Interviewer: The target is an AraC family transcriptional regulator from Balneolaceae, possibly just one domain of it: MGLLQMREYKEEIELAIRAFKNNIEDIHTVQEWASYANFSSTKSFSRQIKIHFGKPAIKVMTELRLQKVIELMLKSPEESLFCIARMVGLKDEKSLYDYVKYHTELSPTSLKKRVKKEKLRSEITEYNLGVKIQSVFTE

The starting design is an 85-residue minibinder: MSEEEKKKQLEYAKALVELQEKIQEANRNPKKLLTKEEQKSIDEAAEKLKSLKEKVGLKPEKKEPFNRVMRKYKKLKERQKKLKQ

Predicted structure:
């Protein structure tokens, strides 16, 4: 097995992840994901995703969708829960609740509050730790 | 599938993703008029994708991702034309 072949295999999976993220609103099934990733066989695609990540393709999709939810809550704090659901390809706020509750054990409202608190704390902590604490330690 | 066909399929998949990402970056600021360099870069990515599509010969079930990206490309070009006016 050559290094070039292993590099091409890894590149195909990386392109598949990019294809999912770029089309997250429109990809609802593993079959659709395989199509956007330019795989001719959904079965082969699912197998390669499972080999690479150690988990089923549908679970990888769910985790990527959750990462996007958190990203939107951080970057677009004024966005409604319904709009966040639609932007990540979920039907409605209830679907968002089910995804978030299952994976974080928090409601979307509680997760959004936590994300806002962590953003504020990070900004205050970064300022205090980065500017003043660094000055004290780097004499 | 031969190694040549696999390589062409990979190049096509890469071109598809790359064009979509260039369009998304341009869409981050929809009121911004793109520079000539930015417009050339996007146009070259679109031509590369169209050329590779012809070489790989898309099956019917694979046409929607291509068509969707090309629609977004056309919408971007129309928006840039209006911003120029």

Where do they meet?

Designer: The binder's first helix lies along a target helix bearing E11, L15, R18, A19 and N22, and also reaches target N38 in a loop. Its third helix meets target D26 and Y36. All structures and outcomes here are computed, and none is measured in the lab.

Interviewer: Take A13T with L16M, in the binder's first helix.

Designer: The modelled interface improves, making this the running best. A13 only grazed the target, whereas T13 packs against target L15 and N38 and hydrogen-bonds to N38. M16 makes no steady contact, and binder E21 loses a hydrogen bond to target N22. Threonine's added methyl and hydroxyl may explain the gain, but neither mutation is tested alone.

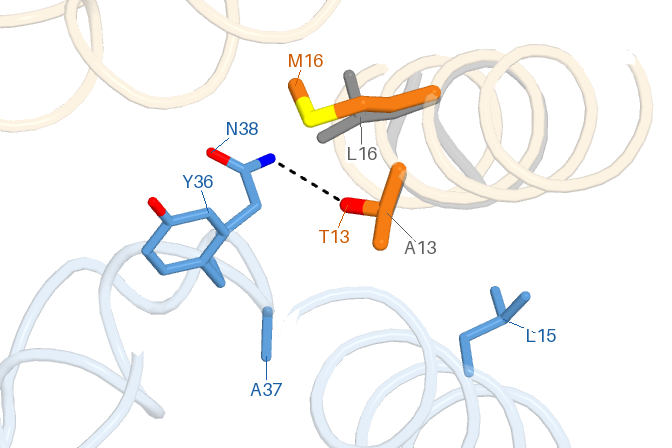
A13T and L16M near target L15, Y36, A37 and N38, with old side chains gray, new ones orange and target residues blue. Here and below, any dashes link polar atoms that lie close in one sampled model; the discussion ignores those that don't recur across predictions.

Interviewer: What about V17E with K62R?

Designer: The pair is predicted to be highly damaging, with no reliable placement of the binder. V17 sat against target L15, R18 and A19, while K62, in a binder loop, hydrogen-bonded to target N38. Burying a carboxylate against leucine and alanine is a plausible cost, though K62R may contribute.

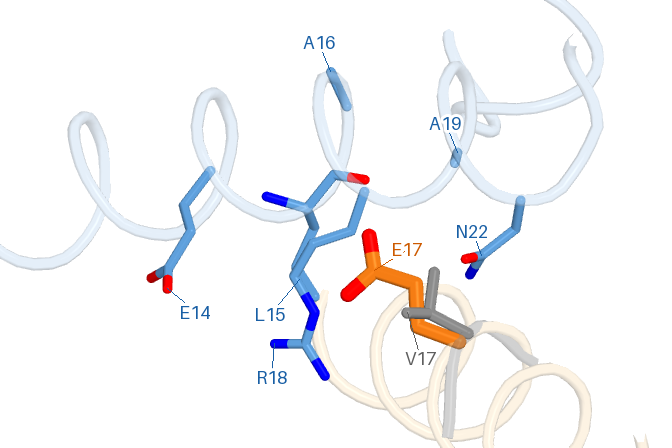
V17E, laid onto the earlier design's pose, near target L15, R18 and A19.

Interviewer: And Q9E with K14E?

Designer: This variant comes out far behind in the prediction. Binder position 9 loses its hydrogen bond to target N38, and position 14 its salt bridge to target E11, where like charges now probably repel. Several other contacts go too, and a new salt bridge from binder K72 to target D26 does not compensate.

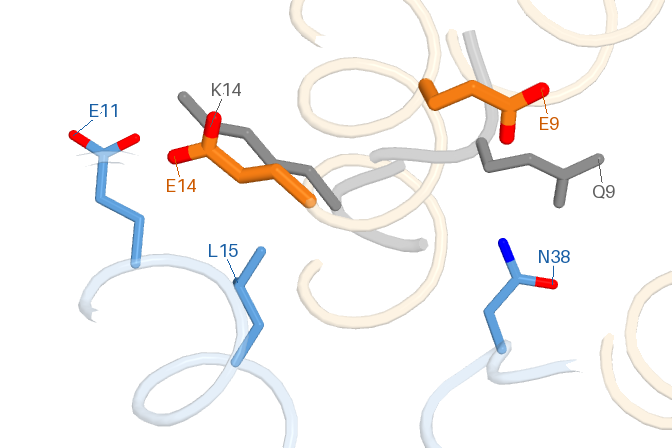
K14E and Q9E with target E11, L15 and N38.

Interviewer: How does Q9Y with Q20L fare?

Designer: The modelled interface deteriorates sharply, leaving the binder's position uncertain. Q9 hydrogen-bonded to target N38 and Q20 to target N23. Leucine cannot form such a bond, and tyrosine is much bulkier than glutamine, so either could be responsible.

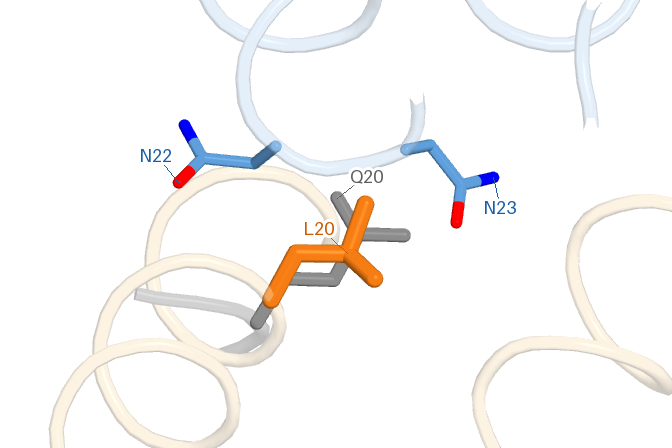
Q20L beside target N22 and N23.

Interviewer: Suppose Q9N is paired with R68S, in the third helix.

Designer: That is predicted to be neutral, and the running best stays. The shorter N9 hardly reaches target N38. S68 gives up arginine's salt bridge to target D26 and its packing and hydrogen bond with target Y36. The contacts don't explain why these losses cost so little.

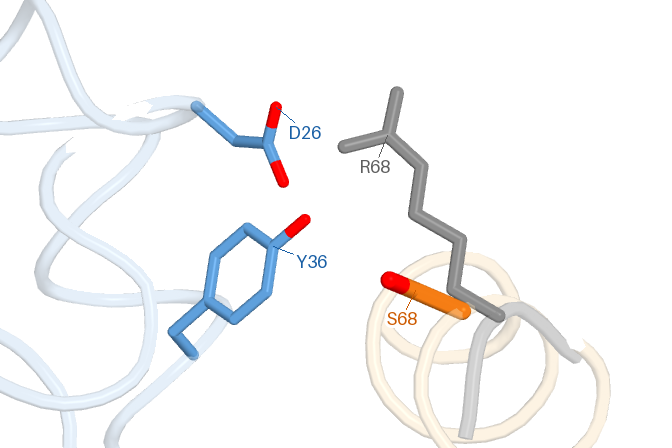
R68S beside target D26 and Y36.

Interviewer: What happens with T13I and K62F?

Designer: They are predicted to be strongly deleterious, and no dependable pose emerges. Both old side chains hydrogen-bonded to target N38, which neither hydrophobic replacement can do. The polar asparagine may be left without partners, though the two effects can't be separated.

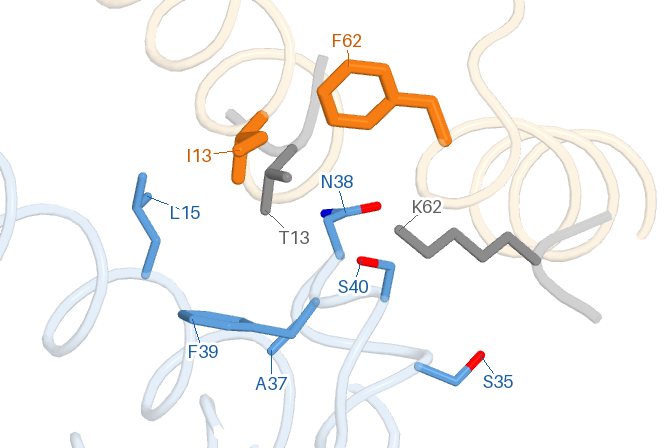
T13I and K62F near target L15, N38, F39 and S40.

Interviewer: And Q9M alone?

Designer: It is predicted to be beneficial and becomes the running best. Methionine trades glutamine's hydrogen bond to target N38 for packing against it. Binder T13 stops packing on N38, and binder E61 loses a backbone hydrogen bond to target S35. I infer that a flexible, unbranched, nonpolar side chain fits here well enough to outweigh those losses.

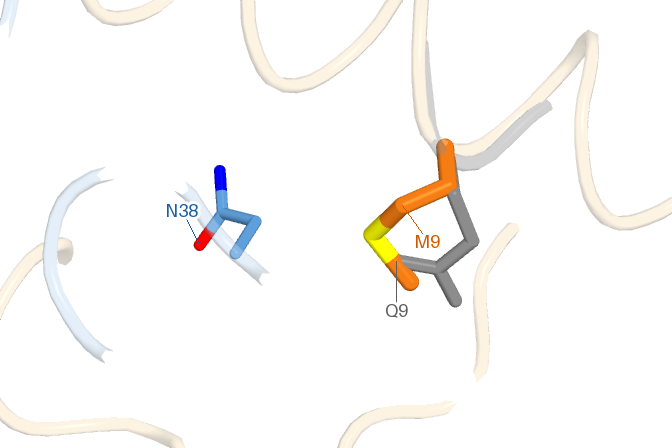
Q9M beside target N38.

Interviewer: What does T13Y with R68H do?

Designer: It falls far behind in the prediction, without a trustworthy pose. A large ring may not fit where T13 sat between target L15 and N38. Histidine is shorter than arginine and mostly uncharged, so it is a poorer partner for target D26. Since the earlier R68S variant was tolerated, I suspect the tyrosine more.

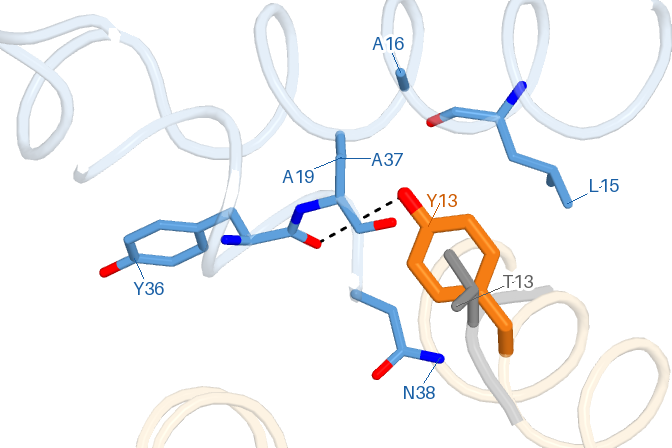
T13Y among target L15, A19, Y36 and N38.

Interviewer: Consider Y12K with V17A.

Designer: The modelled interface deteriorates. K12 hydrogen-bonds to target N38 where the tyrosine packed against it. A17 still touches target R18 but no longer L15 or A19, and binder L10 loses its packing on target E11 and L15. Reduced nonpolar contact is a likely cause.

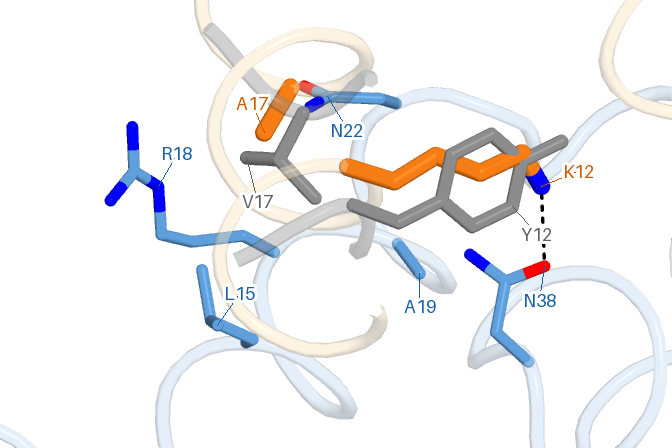
V17A and Y12K with target L15, R18, A19 and N38.

Interviewer: How about K14N by itself?

Designer: The prediction puts it far behind. Asparagine still packs against target L15, but the salt bridge to target E11 is gone. With only one mutation involved, this suggests that binder position 14 needs a long, positively charged side chain, which also fits the K14E result.

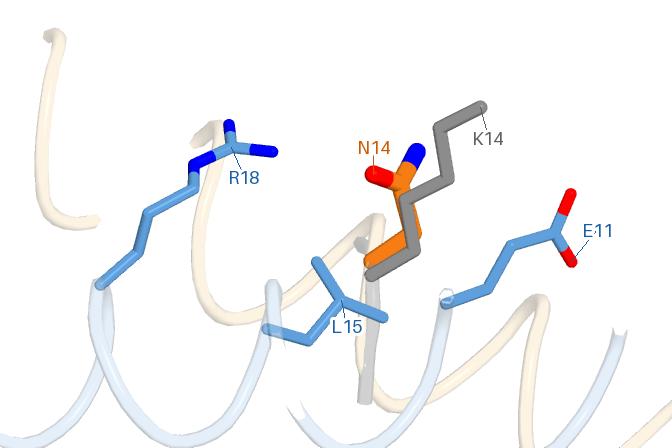
K14N near target E11, L15 and R18.

Interviewer: And Y12D with E18Q?

Designer: Together they are predicted to be very damaging. D12 scarcely meets target N38, where the ring used to rest, while binder position 18 only brushes target R18 either way. Binder T13 regains packing on N38, but the third helix loses P65's packing on target Y36 and R68's salt bridge to target D26. Removing the ring looks the likelier cause.

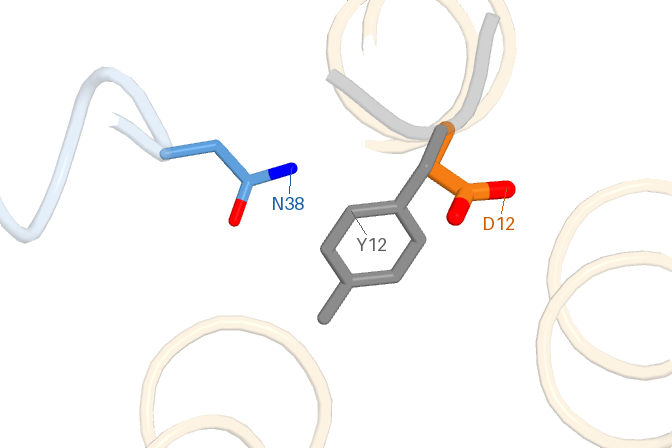
Y12D beside target N38.

Interviewer: What of M9L with V17E?

Designer: The modelled interface deteriorates severely, and the binder has no well-defined placement. Branched leucine replaces the methionine lying against target N38, and a charge replaces the valine against target L15 and A19. Both V17E variants behave this way, which casts suspicion on the glutamate without clearing M9L.

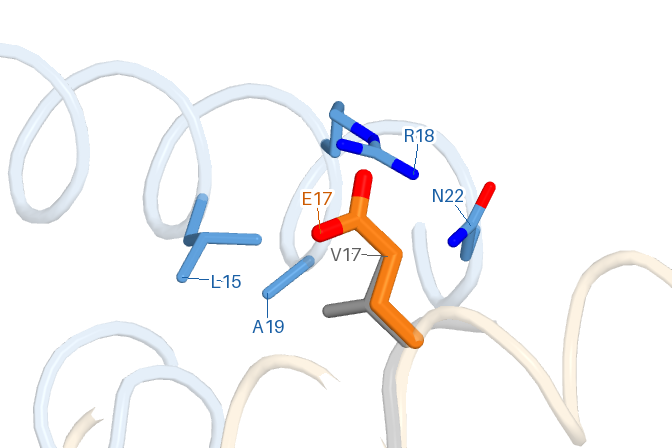
V17E, superimposed on the earlier design's pose, with target L15, R18, A19 and N22.

Interviewer: Take T13S with P65W.

Designer: This is predicted to be highly deleterious. S13 keeps the hydrogen bond to target N38 but, lacking threonine's methyl, stops packing on target L15. W65 rests on target Y36 as proline did, yet binder R68 loses its salt bridge to target D26. The lost methyl or the added bulk could be to blame.

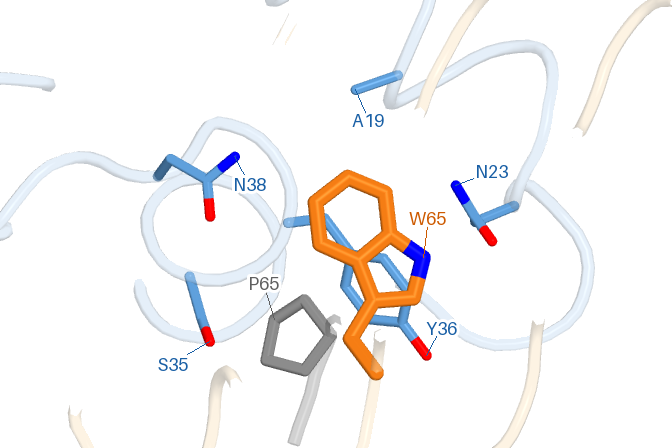
P65W near target N23, S35, Y36 and N38.

Interviewer: What about K14R with R68K?

Designer: The swap is predicted to be advantageous and gives a new running best. R14 keeps the salt bridge to target E11 and the packing on L15. K68 loses arginine's hydrogen bond to target Y36 but still packs there and pairs with D26, adding a salt bridge to target E25 and a hydrogen bond to N23. Lysine may suit this acidic patch better, although R14 could share the credit.

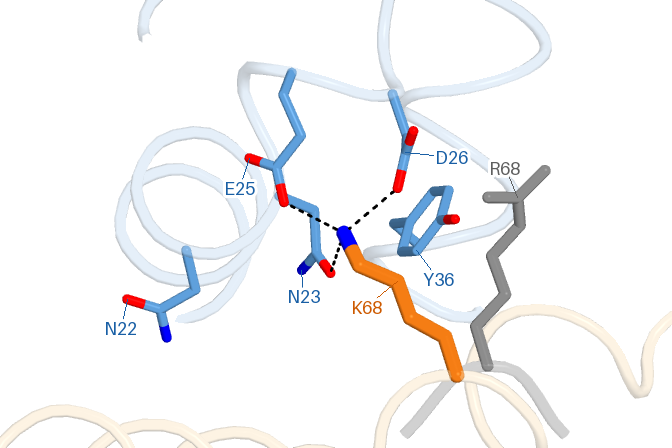
R68K with target N23, E25, D26 and Y36.

Interviewer: And E21Q, in the first helix?

Designer: It comes out behind in the prediction. The salt bridge to target R18 becomes a hydrogen bond, and binder K68 loses its contacts with target N23, E25 and Y36. Glutamine is nearly the same shape as glutamate, so the negative charge seems to matter.

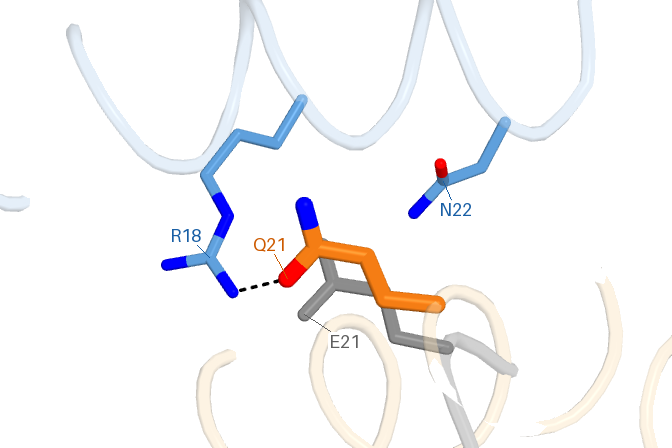
E21Q beside target R18 and N22.

Interviewer: How does K62Q do?

Designer: It is predicted to be tolerated, with no gain over the running best. By now K62 only skims target F39 and S40, and glutamine's contacts are similarly faint. Binder K59 picks up packing and a hydrogen bond to the backbone of target S40, to no evident advantage.

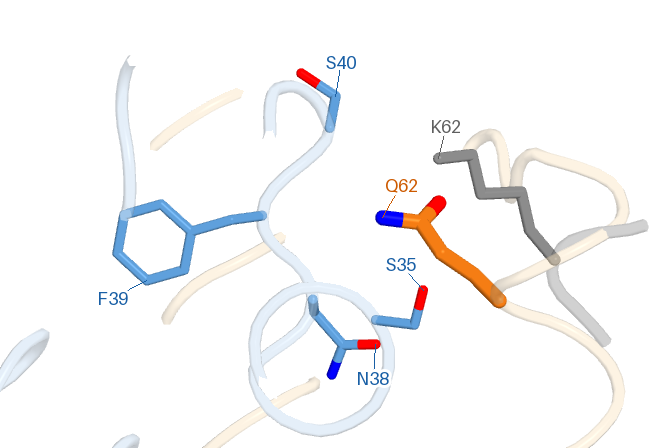
K62Q near target S35, N38, F39 and S40.

Interviewer: And K62Q together with E61G?

Designer: The modelled interface is about as good as before, so neither is kept. E61 had no steady contact, and glycine only brushes target S35. Q62 again touches the target lightly, suggesting that this part of the binder loop contributes little.

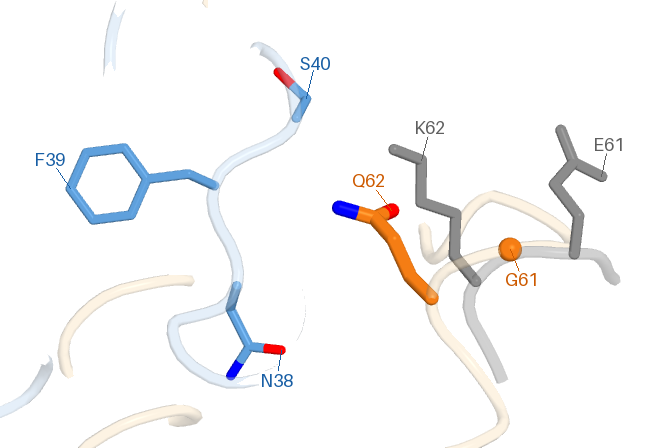
K62Q and E61G near target N38, F39 and S40.

Interviewer: What if K62Q comes with Y12F?

Designer: That variant comes out level in the prediction and is not carried forward. F12 packs against target N38 as tyrosine did, so the ring appears to matter more than the hydroxyl. Q62 now rests on target S40, and binder Q20 shifts its hydrogen bond with target N22 to that residue's backbone.

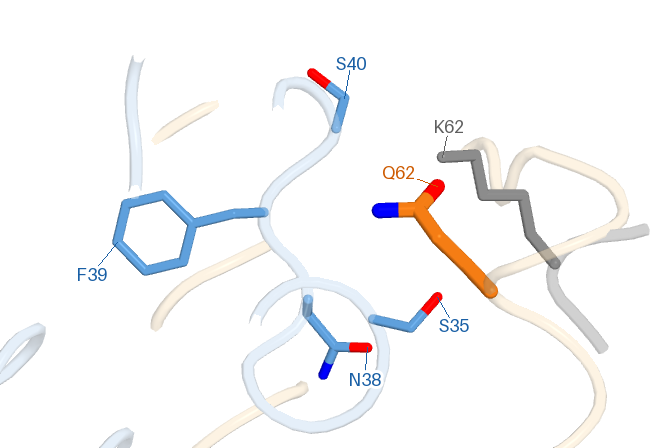
K62Q with target S35, N38, F39 and S40.

Interviewer: And E61G on its own?

Designer: It is predicted to be neutral, leaving the running best unchanged. Neither glutamate nor glycine makes steady contact with the target, so there is probably little to lose.

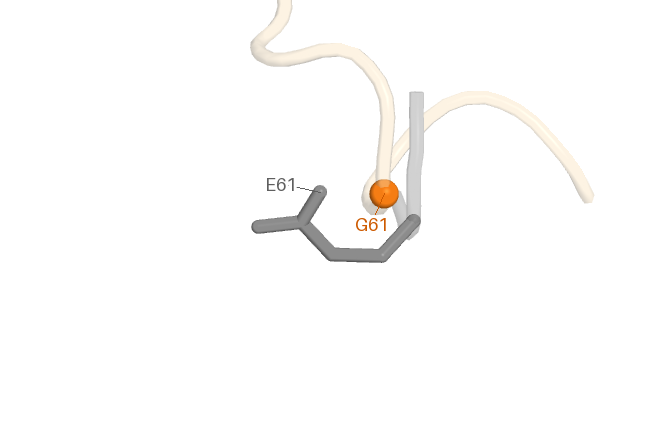
E61G, with no target residue close enough to be drawn.

Interviewer: Which design is best overall?

Designer: The one carrying Q9M, A13T, K14R, L16M and R68K. It comes out far ahead of the start in the prediction, with a confidently modelled interface.

Its sequence is: MSEEEKKKMLEYTRAMVELQEKIQEANRNPKKLLTKEEQKSIDEAAEKLKSLKEKVGLKPEKKEPFNKVMRKYKKLKERQKKLKQ

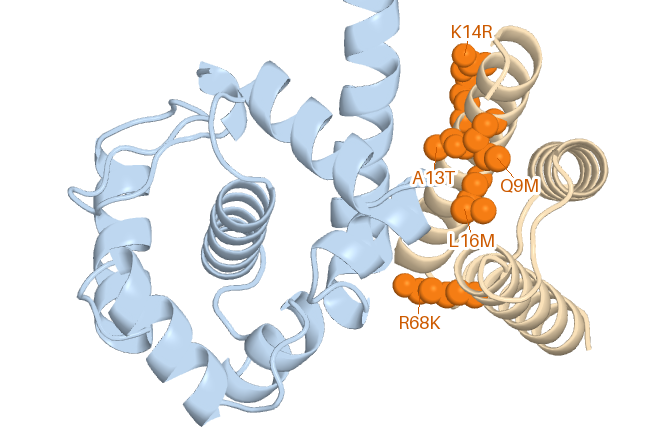
The final complex, with the target pale blue, the binder pale orange and side chains that differ from the start as orange spheres.

Interviewer: So what does this target want from a binder?

Designer: The predictions favor a first helix with nonpolar packing flanked by matched charges. Binder L10, T13 and V17 cover target L15, with a positive residue at 14 for target E11 and a negative one at 21 for target R18. Around target N38, they favor methionine at 9, an aromatic ring at 12 and threonine at 13. Binder Q20 and Q24 supply hydrogen bonds around target N22 and N23.

In the third helix, P65 rests on target Y36, K68 pairs with target E25 and D26, and K72 also pairs with E25, although an earlier variant tolerated serine at 68. Loop positions 61 and 62 accept glycine and glutamine, respectively.

The clearest thing to avoid is losing the charge at 14 or 21. On evidence from paired mutations only, the predictions also disfavor glutamate or alanine at 17, losing the ring at 12, a bulkier or smaller residue at 13, leucine at 20 and tryptophan at 65.